# Designing a minibinder against a Segatella copri glycosyltransferase

The target was a glycosyltransferase from Segatella copri, possibly a single domain of the enzyme.

Target sequence: MEKKKEEVTELTDYKWFCFNGEPFMMYVSHDNAEHATTDFFDMNYNRLPLRMKDPNSDNPPAKPKEFEEMREYAKVLSRHIPFLRVDFYVISHKVYFGELTFFHNAGFCKVKPDKWNIKLGKLVKL

Starting minibinder: MSDRPVLRLAPRDSLPAPDDEPGPGEIVVRAGRSREENIAALERVIEITGNREILDLFRDSLRE

Predicted starting complex, target first:
């Protein structure tokens, strides 16, 4: 089932948290038949122990082949920006820009446990 | 000229239907919004941060 390319009408949406030109973490959400899941990864694609409203997946997605390409775009997009979220879509092995959200105030990250909100907030000042 | 990567916007008919509006403290550039809205948002980010390289990355896709 997951051997084939996910190039149907569904897109894979990759969201990147970046701080002044430095991507820090990426997260991916999926809507399974039962419920939505969200998984967070560091820049070595190790899953991080945090969540938003949705639980982490029992079967986290594999590292996309386009990871490094997205990372390079994220670096350019976030240079000199204290806190940026950039969303990319991967469709048929091509990276597309989805959304860019600039947070010019702290407190926009709603993750659990709360120590991660504090950690992310402190990165904004760097 | 074309030696730098250019980031394409996601095709409109491939996008999910985003209904949430940006928060008051957020500035959003989003594929599927009008070119004028995206350029205005991008100019605000540049004004606040000084990062002009964002425009170069999008070139024909946004800045035209």
């Amino acid at each position: 089932m997951e051997k084939k390319k996910e190039e149907v009408t569904e897109l894979t949406d990759y969201k990147w948290f970046c701080f002044n030109g430095e991507p820090f973490m990426m997260y991916v959400s999926h809507d399974n038949a039962e419920h939505a899941t969200t998984d967070f990864f560091d820049m070595n694609y190790n899953r991080l122990p945090l969540r938003m409203k949705d639980p982490n997946s029992d079967n986290p997605p594999a590292k996309p082949k386009e990871f490094e390409e997205m990372r390079e775009y994220a670096k350019v997009l976030s240079r000199h920006i204290p806190f940026l979220r950039v969303d990319f879509y991967v469709i048929s092995h091509k990276v597309y820009f989805g959304e860019l959200t600039f947070f010019h105030n702290a407190g926009f990250c709603k993750v659990k446990p709360d120590k991660w909100n504090i950690k992310l907030g402190k990165l904004v000042k760097l | 000229m074309s030696d730098r990567p250019v980031l394409r916007l996601a095709p409109r008919d491939s996008l999910p239907a985003p209904d949430d509006e940006p928060g008051p403290g957020e500035i959003v550039v989003r594929a599927g919004r009008s070119r004028e809205e995206n350029i205005a948002a991008l100019e605000r980010v540049i004004e606040i941060t000084g990062n002009r390289e964002i425009l170069d990355l999008f070139r024909d896709s946004l800045r035209e």

All structures and changes in binding described here were computed, and none was observed in an experiment.

## The binder's long loop and the target's sheet

The first variant combined L7R, R8A, I27M and T49G, and scored far below the starting design. The binder's Leu7 had rested against the target's Tyr73, Phe88 and Phe97, while Arg8 lay on Tyr96 and paired its backbone with Phe97. Binder residues Ile27 and Thr49 had both touched the target's Phe102. The variant could not be placed reliably, so its contacts were unknown. Putting a charge among aromatic rings was one plausible cost, but no edit could be blamed individually.

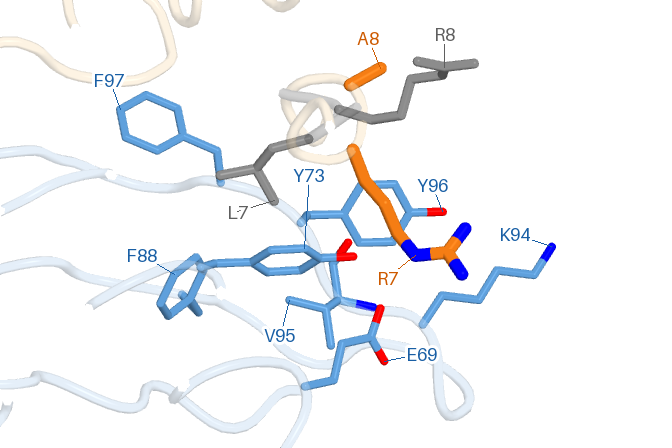
Edits L7R and R8A near the target's Tyr73, Phe88, Tyr96 and Phe97, with old side chains in gray, new ones in orange and target residues in blue. Here and below, any dashes link polar atoms that lie close in one sampled model; the text follows the consensus of the predictions, so the two can differ.

The single edit D19R was predicted to boost binding. In the binder's loop, Asp19 had made no lasting contact with the target. Arg19 formed salt bridges with the target's Asp13, Asp87 and Glu99 and a hydrogen bond with Tyr89. A long, positive side chain apparently suited this acidic cluster, even with the target's Lys15 and Arg85 nearby. The variant became the best design so far.

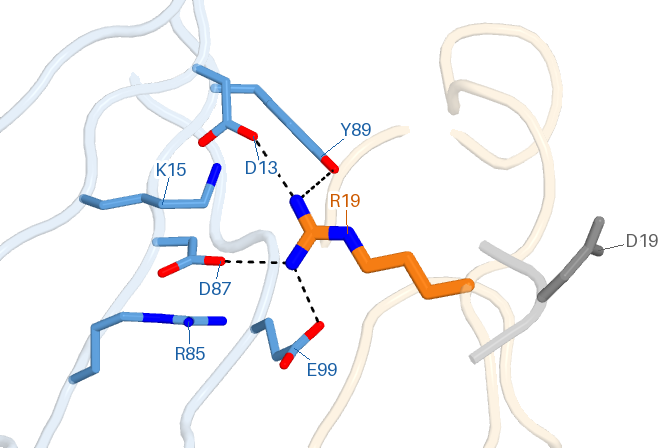
D19R with the target's Asp13, Lys15, Arg85, Asp87, Tyr89 and Glu99.

## The second helix and the aromatic surface beside it

With F58M, predicted affinity decreased. Phe58, in the binder's second helix, had touched the target's Leu77 and Phe97, whereas methionine reached only Phe97. The binder's Asn51 also lost its contacts with the target's Leu77 and Arg79. A flexible chain may have supported this region less well than a rigid ring, and the edit was dropped.

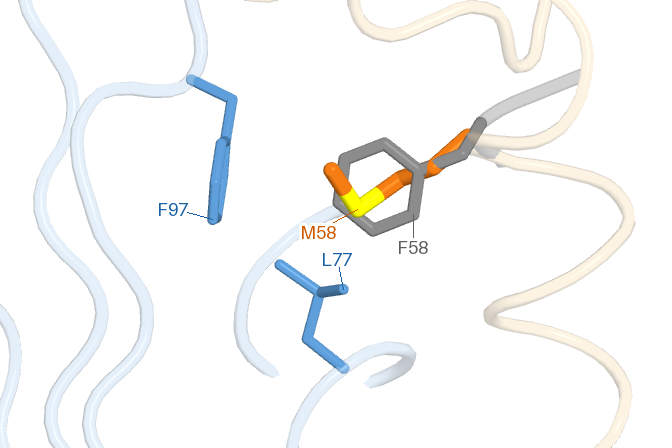
F58M beside the target's Leu77 and Phe97.

A variant carrying L9V, I27V, I48S and F58H scored below the best design so far. The shorter side chains all gave up packing: binder position 9 against the target's Phe97, position 27 against Phe102, and position 48 against Phe102 and most of its contact with His104. The binder's His58 hydrogen-bonded to the backbone of the target's Leu77 and touched Leu100, but left Phe97. The binder's Ala10 lost its backbone bond to Phe97 as well. Together, these losses probably outweighed the new contacts.

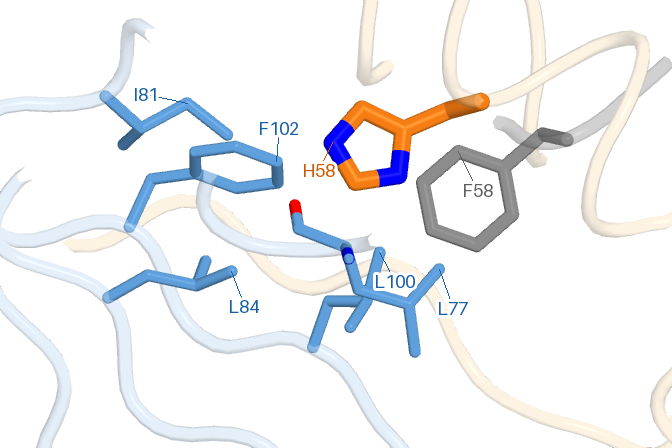
F58H near the target's Leu77, Ile81 and Leu100, with the old binder laid onto the new pose.

Combining P5W, L7Y, R19W and I54V was predicted to diminish binding sharply, and left the binder without a dependable placement. The edits enlarged binder residues 5 and 7, which lay against the target's Tyr73, and shortened Ile54, which touched its Leu77. They also removed the charge that Arg19 had offered the acidic cluster. Crowding and lost salt bridges were both possible causes.

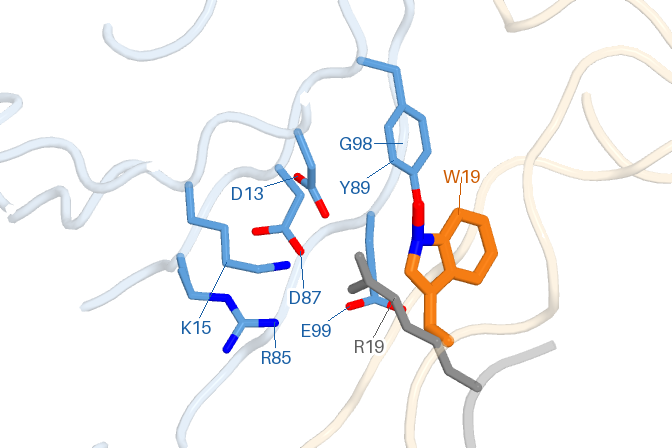
R19W with the target's Asp13, Asp87, Tyr89 and Glu99.

## The binder's strand and its surroundings

R30Y left predicted affinity essentially unchanged. On the binder's strand, Arg30 had both lain against the target's Glu99 and formed a salt bridge with it. Tyrosine preserved only the packing, which suggested that this salt bridge was dispensable. With nothing gained, Arg30 stayed.

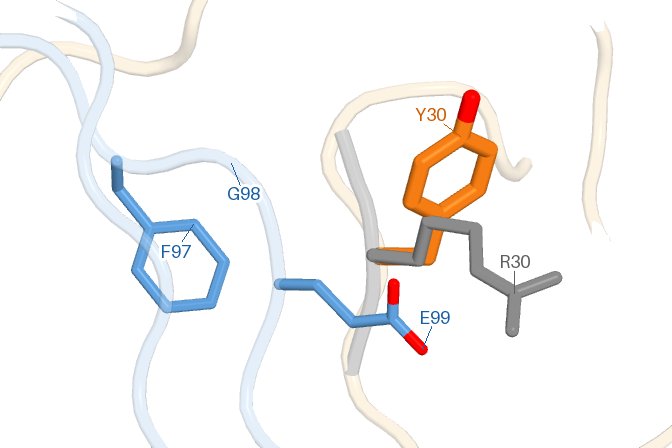
R30Y beside the target's Phe97, Gly98 and Glu99.

The edits V6F, L15W, V45A and F58D together scored far below the best design so far. Binder position 6 lost its backbone hydrogen bond to the target's Tyr73, and Trp15 left Tyr89 and merely brushed the target's Leu11. The binder's Ala45 still touched Phe102, but Asp58 held neither Leu77 nor Phe97. Replacing a ring with a carboxylate beside those hydrophobic residues was probably costly, although the binder's Ala10 also lost its backbone bond to Phe97.

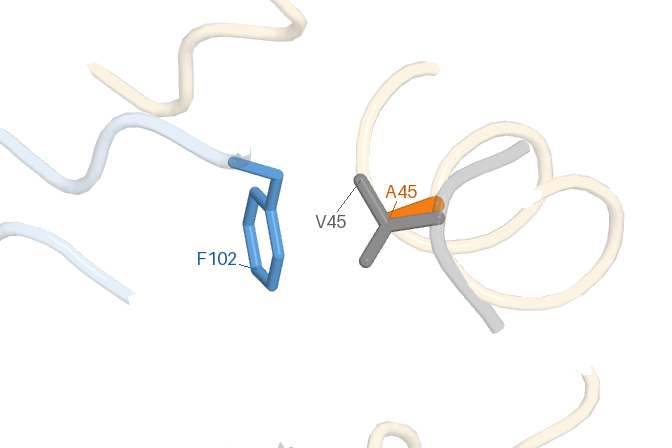
V45A next to the target's Phe102, with the old binder laid onto the new pose.

## The target's helix and the binder's loops

Predicted affinity increased with P5L. Near the binder's N-terminus, Pro5 had touched only the target's Tyr73. Leucine extended across Tyr73, Val76 and Leu77, plausibly covering more of the hydrophobic face of that helix. Elsewhere, the binder's Glu26 gained a salt bridge with the target's Lys110, while Leu7 gave up some aromatic contacts. This became the best design so far, carrying D19R and P5L.

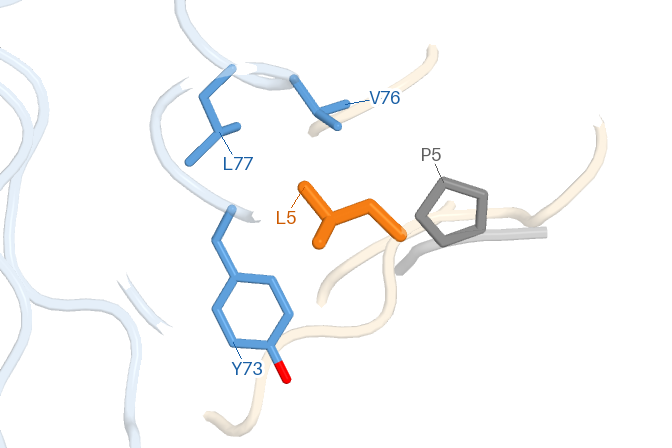
P5L against the target's Tyr73, Val76 and Leu77, with the old binder laid onto the new pose.

The combination L9Y, S14V, I27Q and V45M was predicted to diminish binding. The binder's Tyr9 made fuller contact with the target's Phe97, position 14 remained peripheral, and Met45 touched Phe102 as valine had. Gln27 kept the backbone bond and packing with Phe102 but lost His104. A polar side chain may have suited that aromatic spot poorly, though the edit was not tested alone.

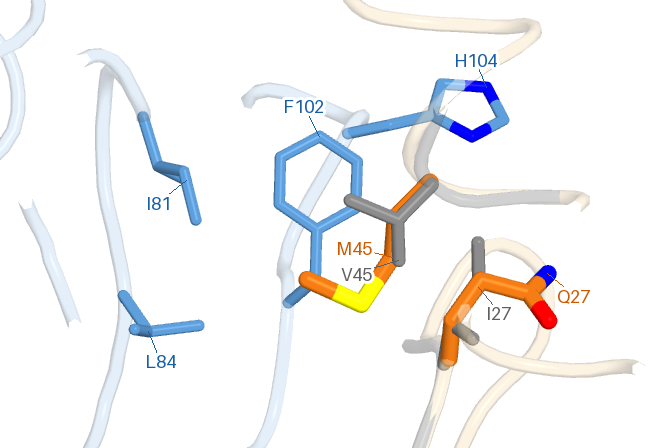
I27Q and V45M near the target's Ile81, Leu84, Phe102 and His104.

D20P scored below the best design so far. Neither aspartate nor proline at this binder loop position held on to the target, so any effect was presumably indirect. Proline restricts the backbone and might have reshaped the loop. Farther away, the binder's Leu5 lost contact with the target's Val76 and Leu77.

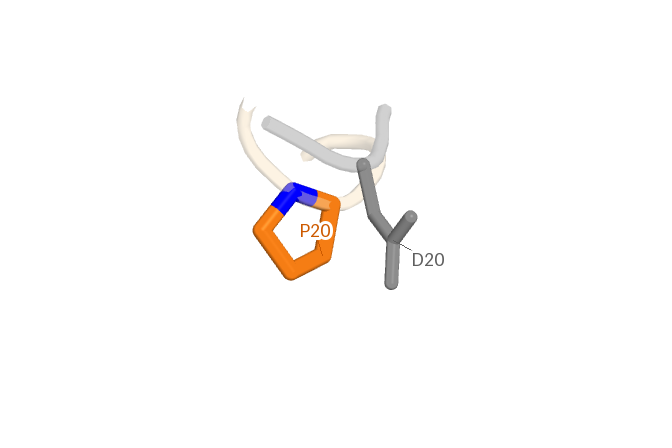
D20P, with no target residue near enough to be drawn.

## Around the target's Phe97

Next came L9A, F58Y, S61V and L62I, which together were predicted to boost binding. The binder's Ala9 only grazed the target's Tyr96 and Phe97, as leucine had. Position 58 had by then no persistent target contact, and tyrosine added none. Val61 came lightly against the target's Leu77, and Ile62 maintained the packing on Phe97. The binder's Leu7 also picked up the target's Phe88 and Val95. These modest shifts did not single out a cause, and all four edits were carried into the new best design so far.

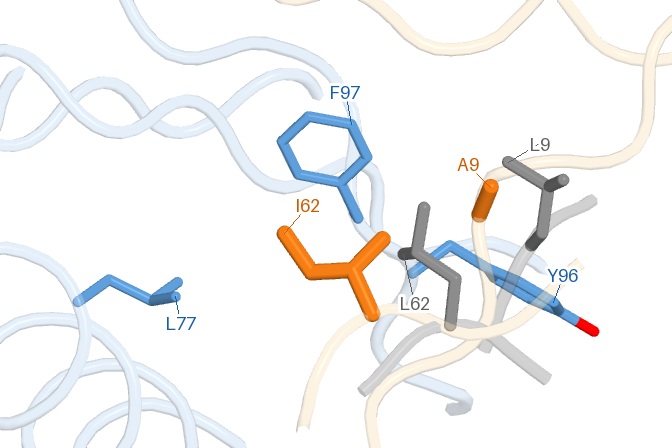
L62I and L9A near the target's Leu77, Tyr96 and Phe97.

Predicted affinity decreased steeply with L15M, P24I, V28K and V29K. In the binder's loop, Leu15 had touched the target's Tyr89 and Pro24 had skimmed Asn105. On its strand, Val28 had lain against the target's Glu99 and Thr101, and Val29 had packed and paired its backbone with Leu100. No trustworthy pose emerged for the variant. Valine favors strand geometry, so the lysines may have weakened the pairing while forcing a charge against Leu100.

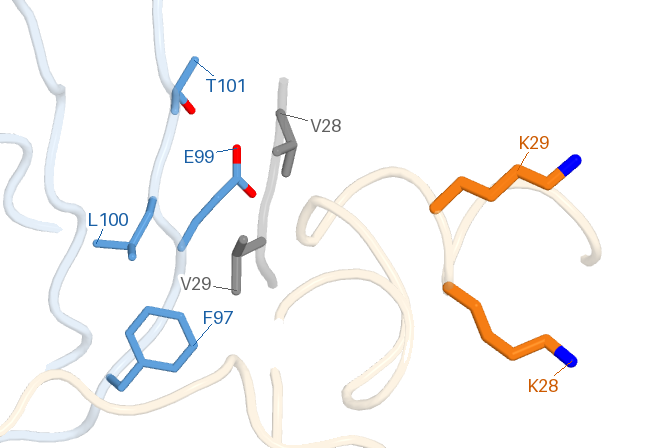
V29K and V28K near the target's Phe97, Glu99, Leu100 and Thr101, with the variant laid onto the earlier design's pose.

D20P, now made in the updated design, again scored below the best design so far. Binder position 20 still had no stable target contact. Its neighbor Arg19 gained contacts with the target's Tyr89, while the binder's Asn51 lost Ile81. The contacts did not explain the result, but its recurrence suggested that this loop position disfavored proline.

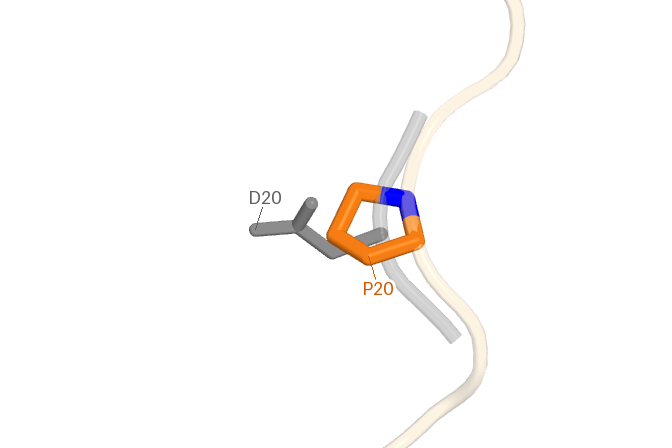
D20P in the binder's loop, with no target residue in drawing range.

V61D was predicted to diminish binding greatly. Val61, near the end of the binder's second helix, had only just reached the target's Leu77, and aspartate lost that contact. The binder's Asn51 and Glu53 also lost their hydrogen bonds with the target's His80. Since serine had served here earlier, the problem was probably the charge, which is unfavorable both near a hydrophobic surface and at the C-terminal end of a helix.

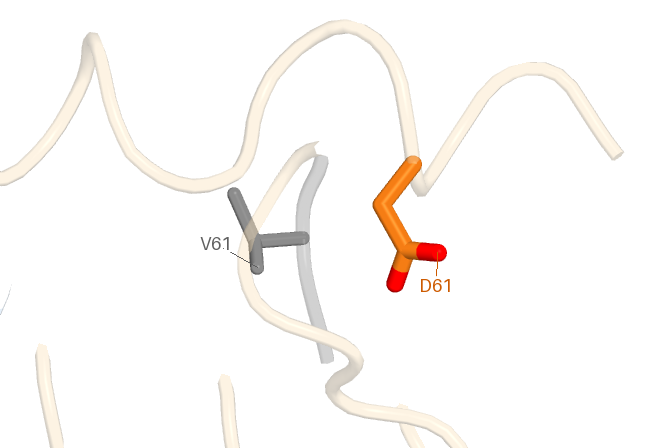
V61D, with the old binder laid onto the new pose and no target residue close enough to show.

## The edges of the interface

For L5K, S14D, L15F and N51S together, predicted affinity decreased. The binder's Phe15 spread beyond the target's Tyr89 to Leu11, Ile91 and Tyr96, while Asp14 remained marginal. However, Lys5 lost the target's Val76, and Ser51 lost both Ile81 and the hydrogen bond to the backbone of His80. Broader packing in one place apparently did not make up for the other changes.

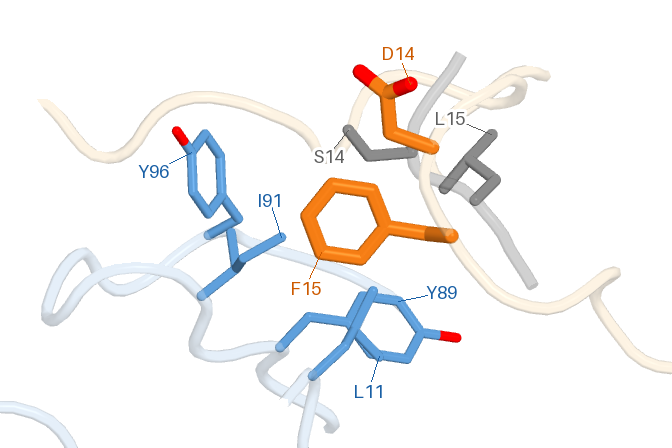
L15F and S14D near the target's Leu11, Tyr89, Ile91 and Tyr96.

A variant with A9I, L15V, E26D and L57I scored far below the best design so far. The binder's Ile9 met the target's Phe97, Val15 retained Tyr89, and Ile57 traded Arg79 for Tyr73 and Leu77. The shorter Asp26 bonded to the backbone of the target's His104 but lost Thr101 and the salt bridge with Lys110. Backbone bonds from the binder's Ala10 to Phe97 and from Gly25 to His104 also disappeared, suggesting that the pairing had frayed on both sides.

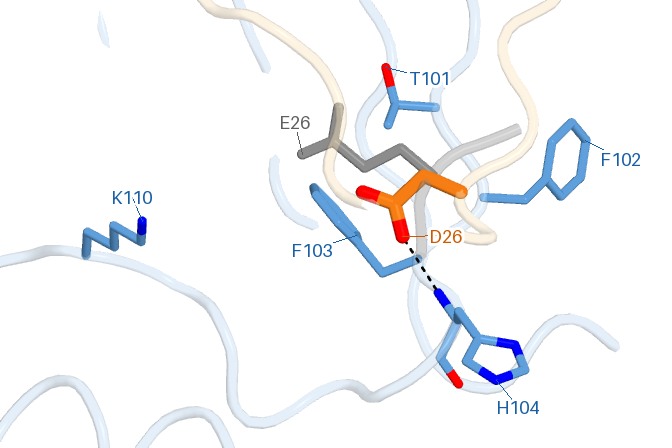
E26D with the target's Thr101, Phe103, His104 and Lys110.

On its own, A9F caused a large decrease in predicted affinity. Where the binder's alanine had hardly met the target's Tyr96 and Phe97, phenylalanine pressed against Phe97. The adjacent binder residue Ala10 lost its backbone bond to Phe97 and its contact with Tyr89, and Leu5 lost Val76. The ring may have displaced the loop. Bulk did not always break that bond, however, since it had been present in the variant with Tyr9.

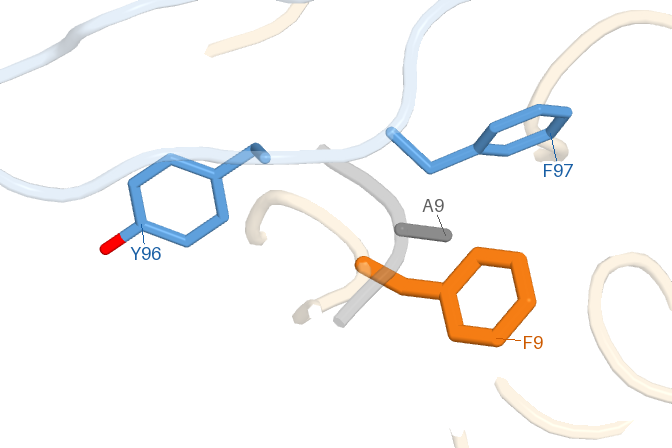
A9F beside the target's Tyr96 and Phe97.

E26F was predicted to diminish binding. On the binder's strand, phenylalanine lay against the target's Thr101 and Phe103 just as Glu26 had, but could not form the salt bridge with Lys110. Along with the earlier aspartate variant, this suggested that the position benefited from both a negative charge and the length to deliver it.

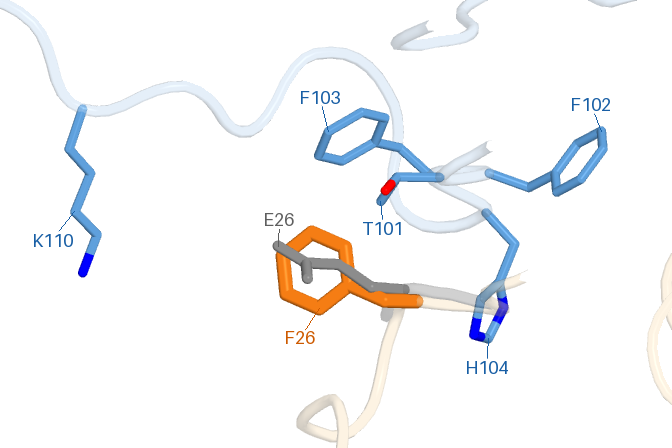
E26F with the target's Thr101, Phe103 and Lys110.

With A9T, the design scored about level with the best design so far. Like alanine, the binder's Thr9 made only glancing contact with the target's Tyr96 and Phe97, and the neighboring backbone bond survived. A small polar side chain was evidently tolerated, but Ala9 was kept.

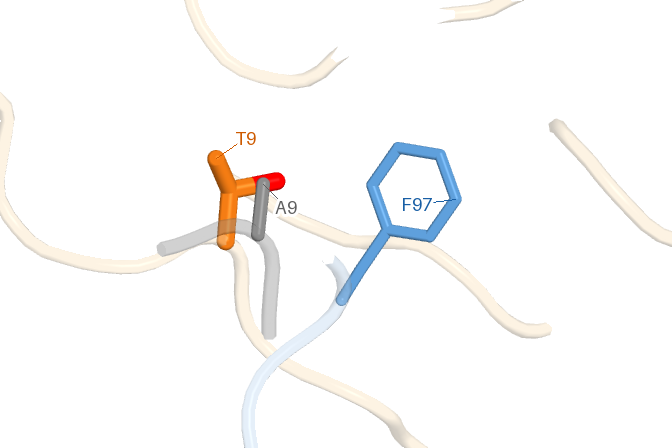
A9T next to the target's Phe97.

## What the target wants from a binder

The best design overall carried P5L, L9A, D19R, F58Y, S61V and L62I. It scored far above the starting design, and its interface was predicted with confidence.

Final minibinder: MSDRLVLRAAPRDSLPAPRDEPGPGEIVVRAGRSREENIAALERVIEITGNREILDLYRDVIRE

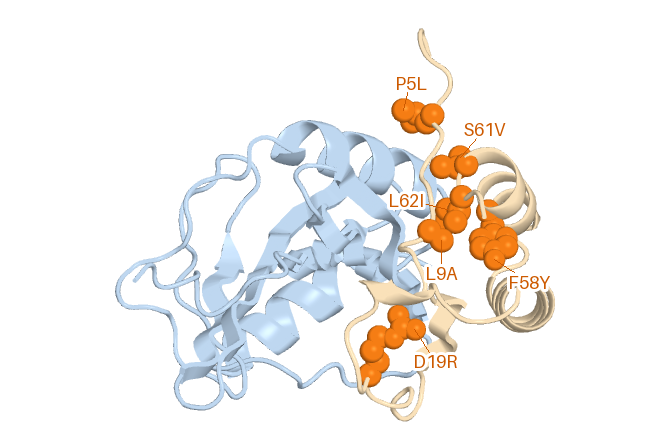
The whole final complex, with the target in pale blue, the binder in pale orange and side chains that differ from the start as orange spheres.

The predictions favored a binder anchored by backbone pairing. Binder residues 8 and 10 bonded to the target's Phe97, and residues 25, 27, 29 and 31 to His104, Phe102, Leu100 and Gly98. Hydrophobic side chains surrounded this framework: the binder's Leu5 on Tyr73 and Val76, Leu7 among the aromatic rings, Ile27 and Val45 on Phe102, Val29 on Leu100, and Ile62 on Phe97. Of these side chains, only Leu5 was tested in isolation.

At the margins, the predictions favored glutamate at binder position 26, reaching the target's Lys110, and designs that kept Asn51 bonded to His80. Arginine was preferred over aspartate at position 19, near the target's acidic cluster, although its salt bridges were not steady features of the final model. Position 30 accepted either arginine or tyrosine, and position 9 did well with a small side chain.

Single edits argued against phenylalanine at binder positions 9 and 26, proline at 20, methionine in place of the ring at 58, and aspartate at 61. Combined edits also cautioned, less directly, against charges at the hydrophobic positions 5, 7, 29 and 58. Added side-chain contact was a poor guide to predicted affinity when it came with the loss of backbone pairing.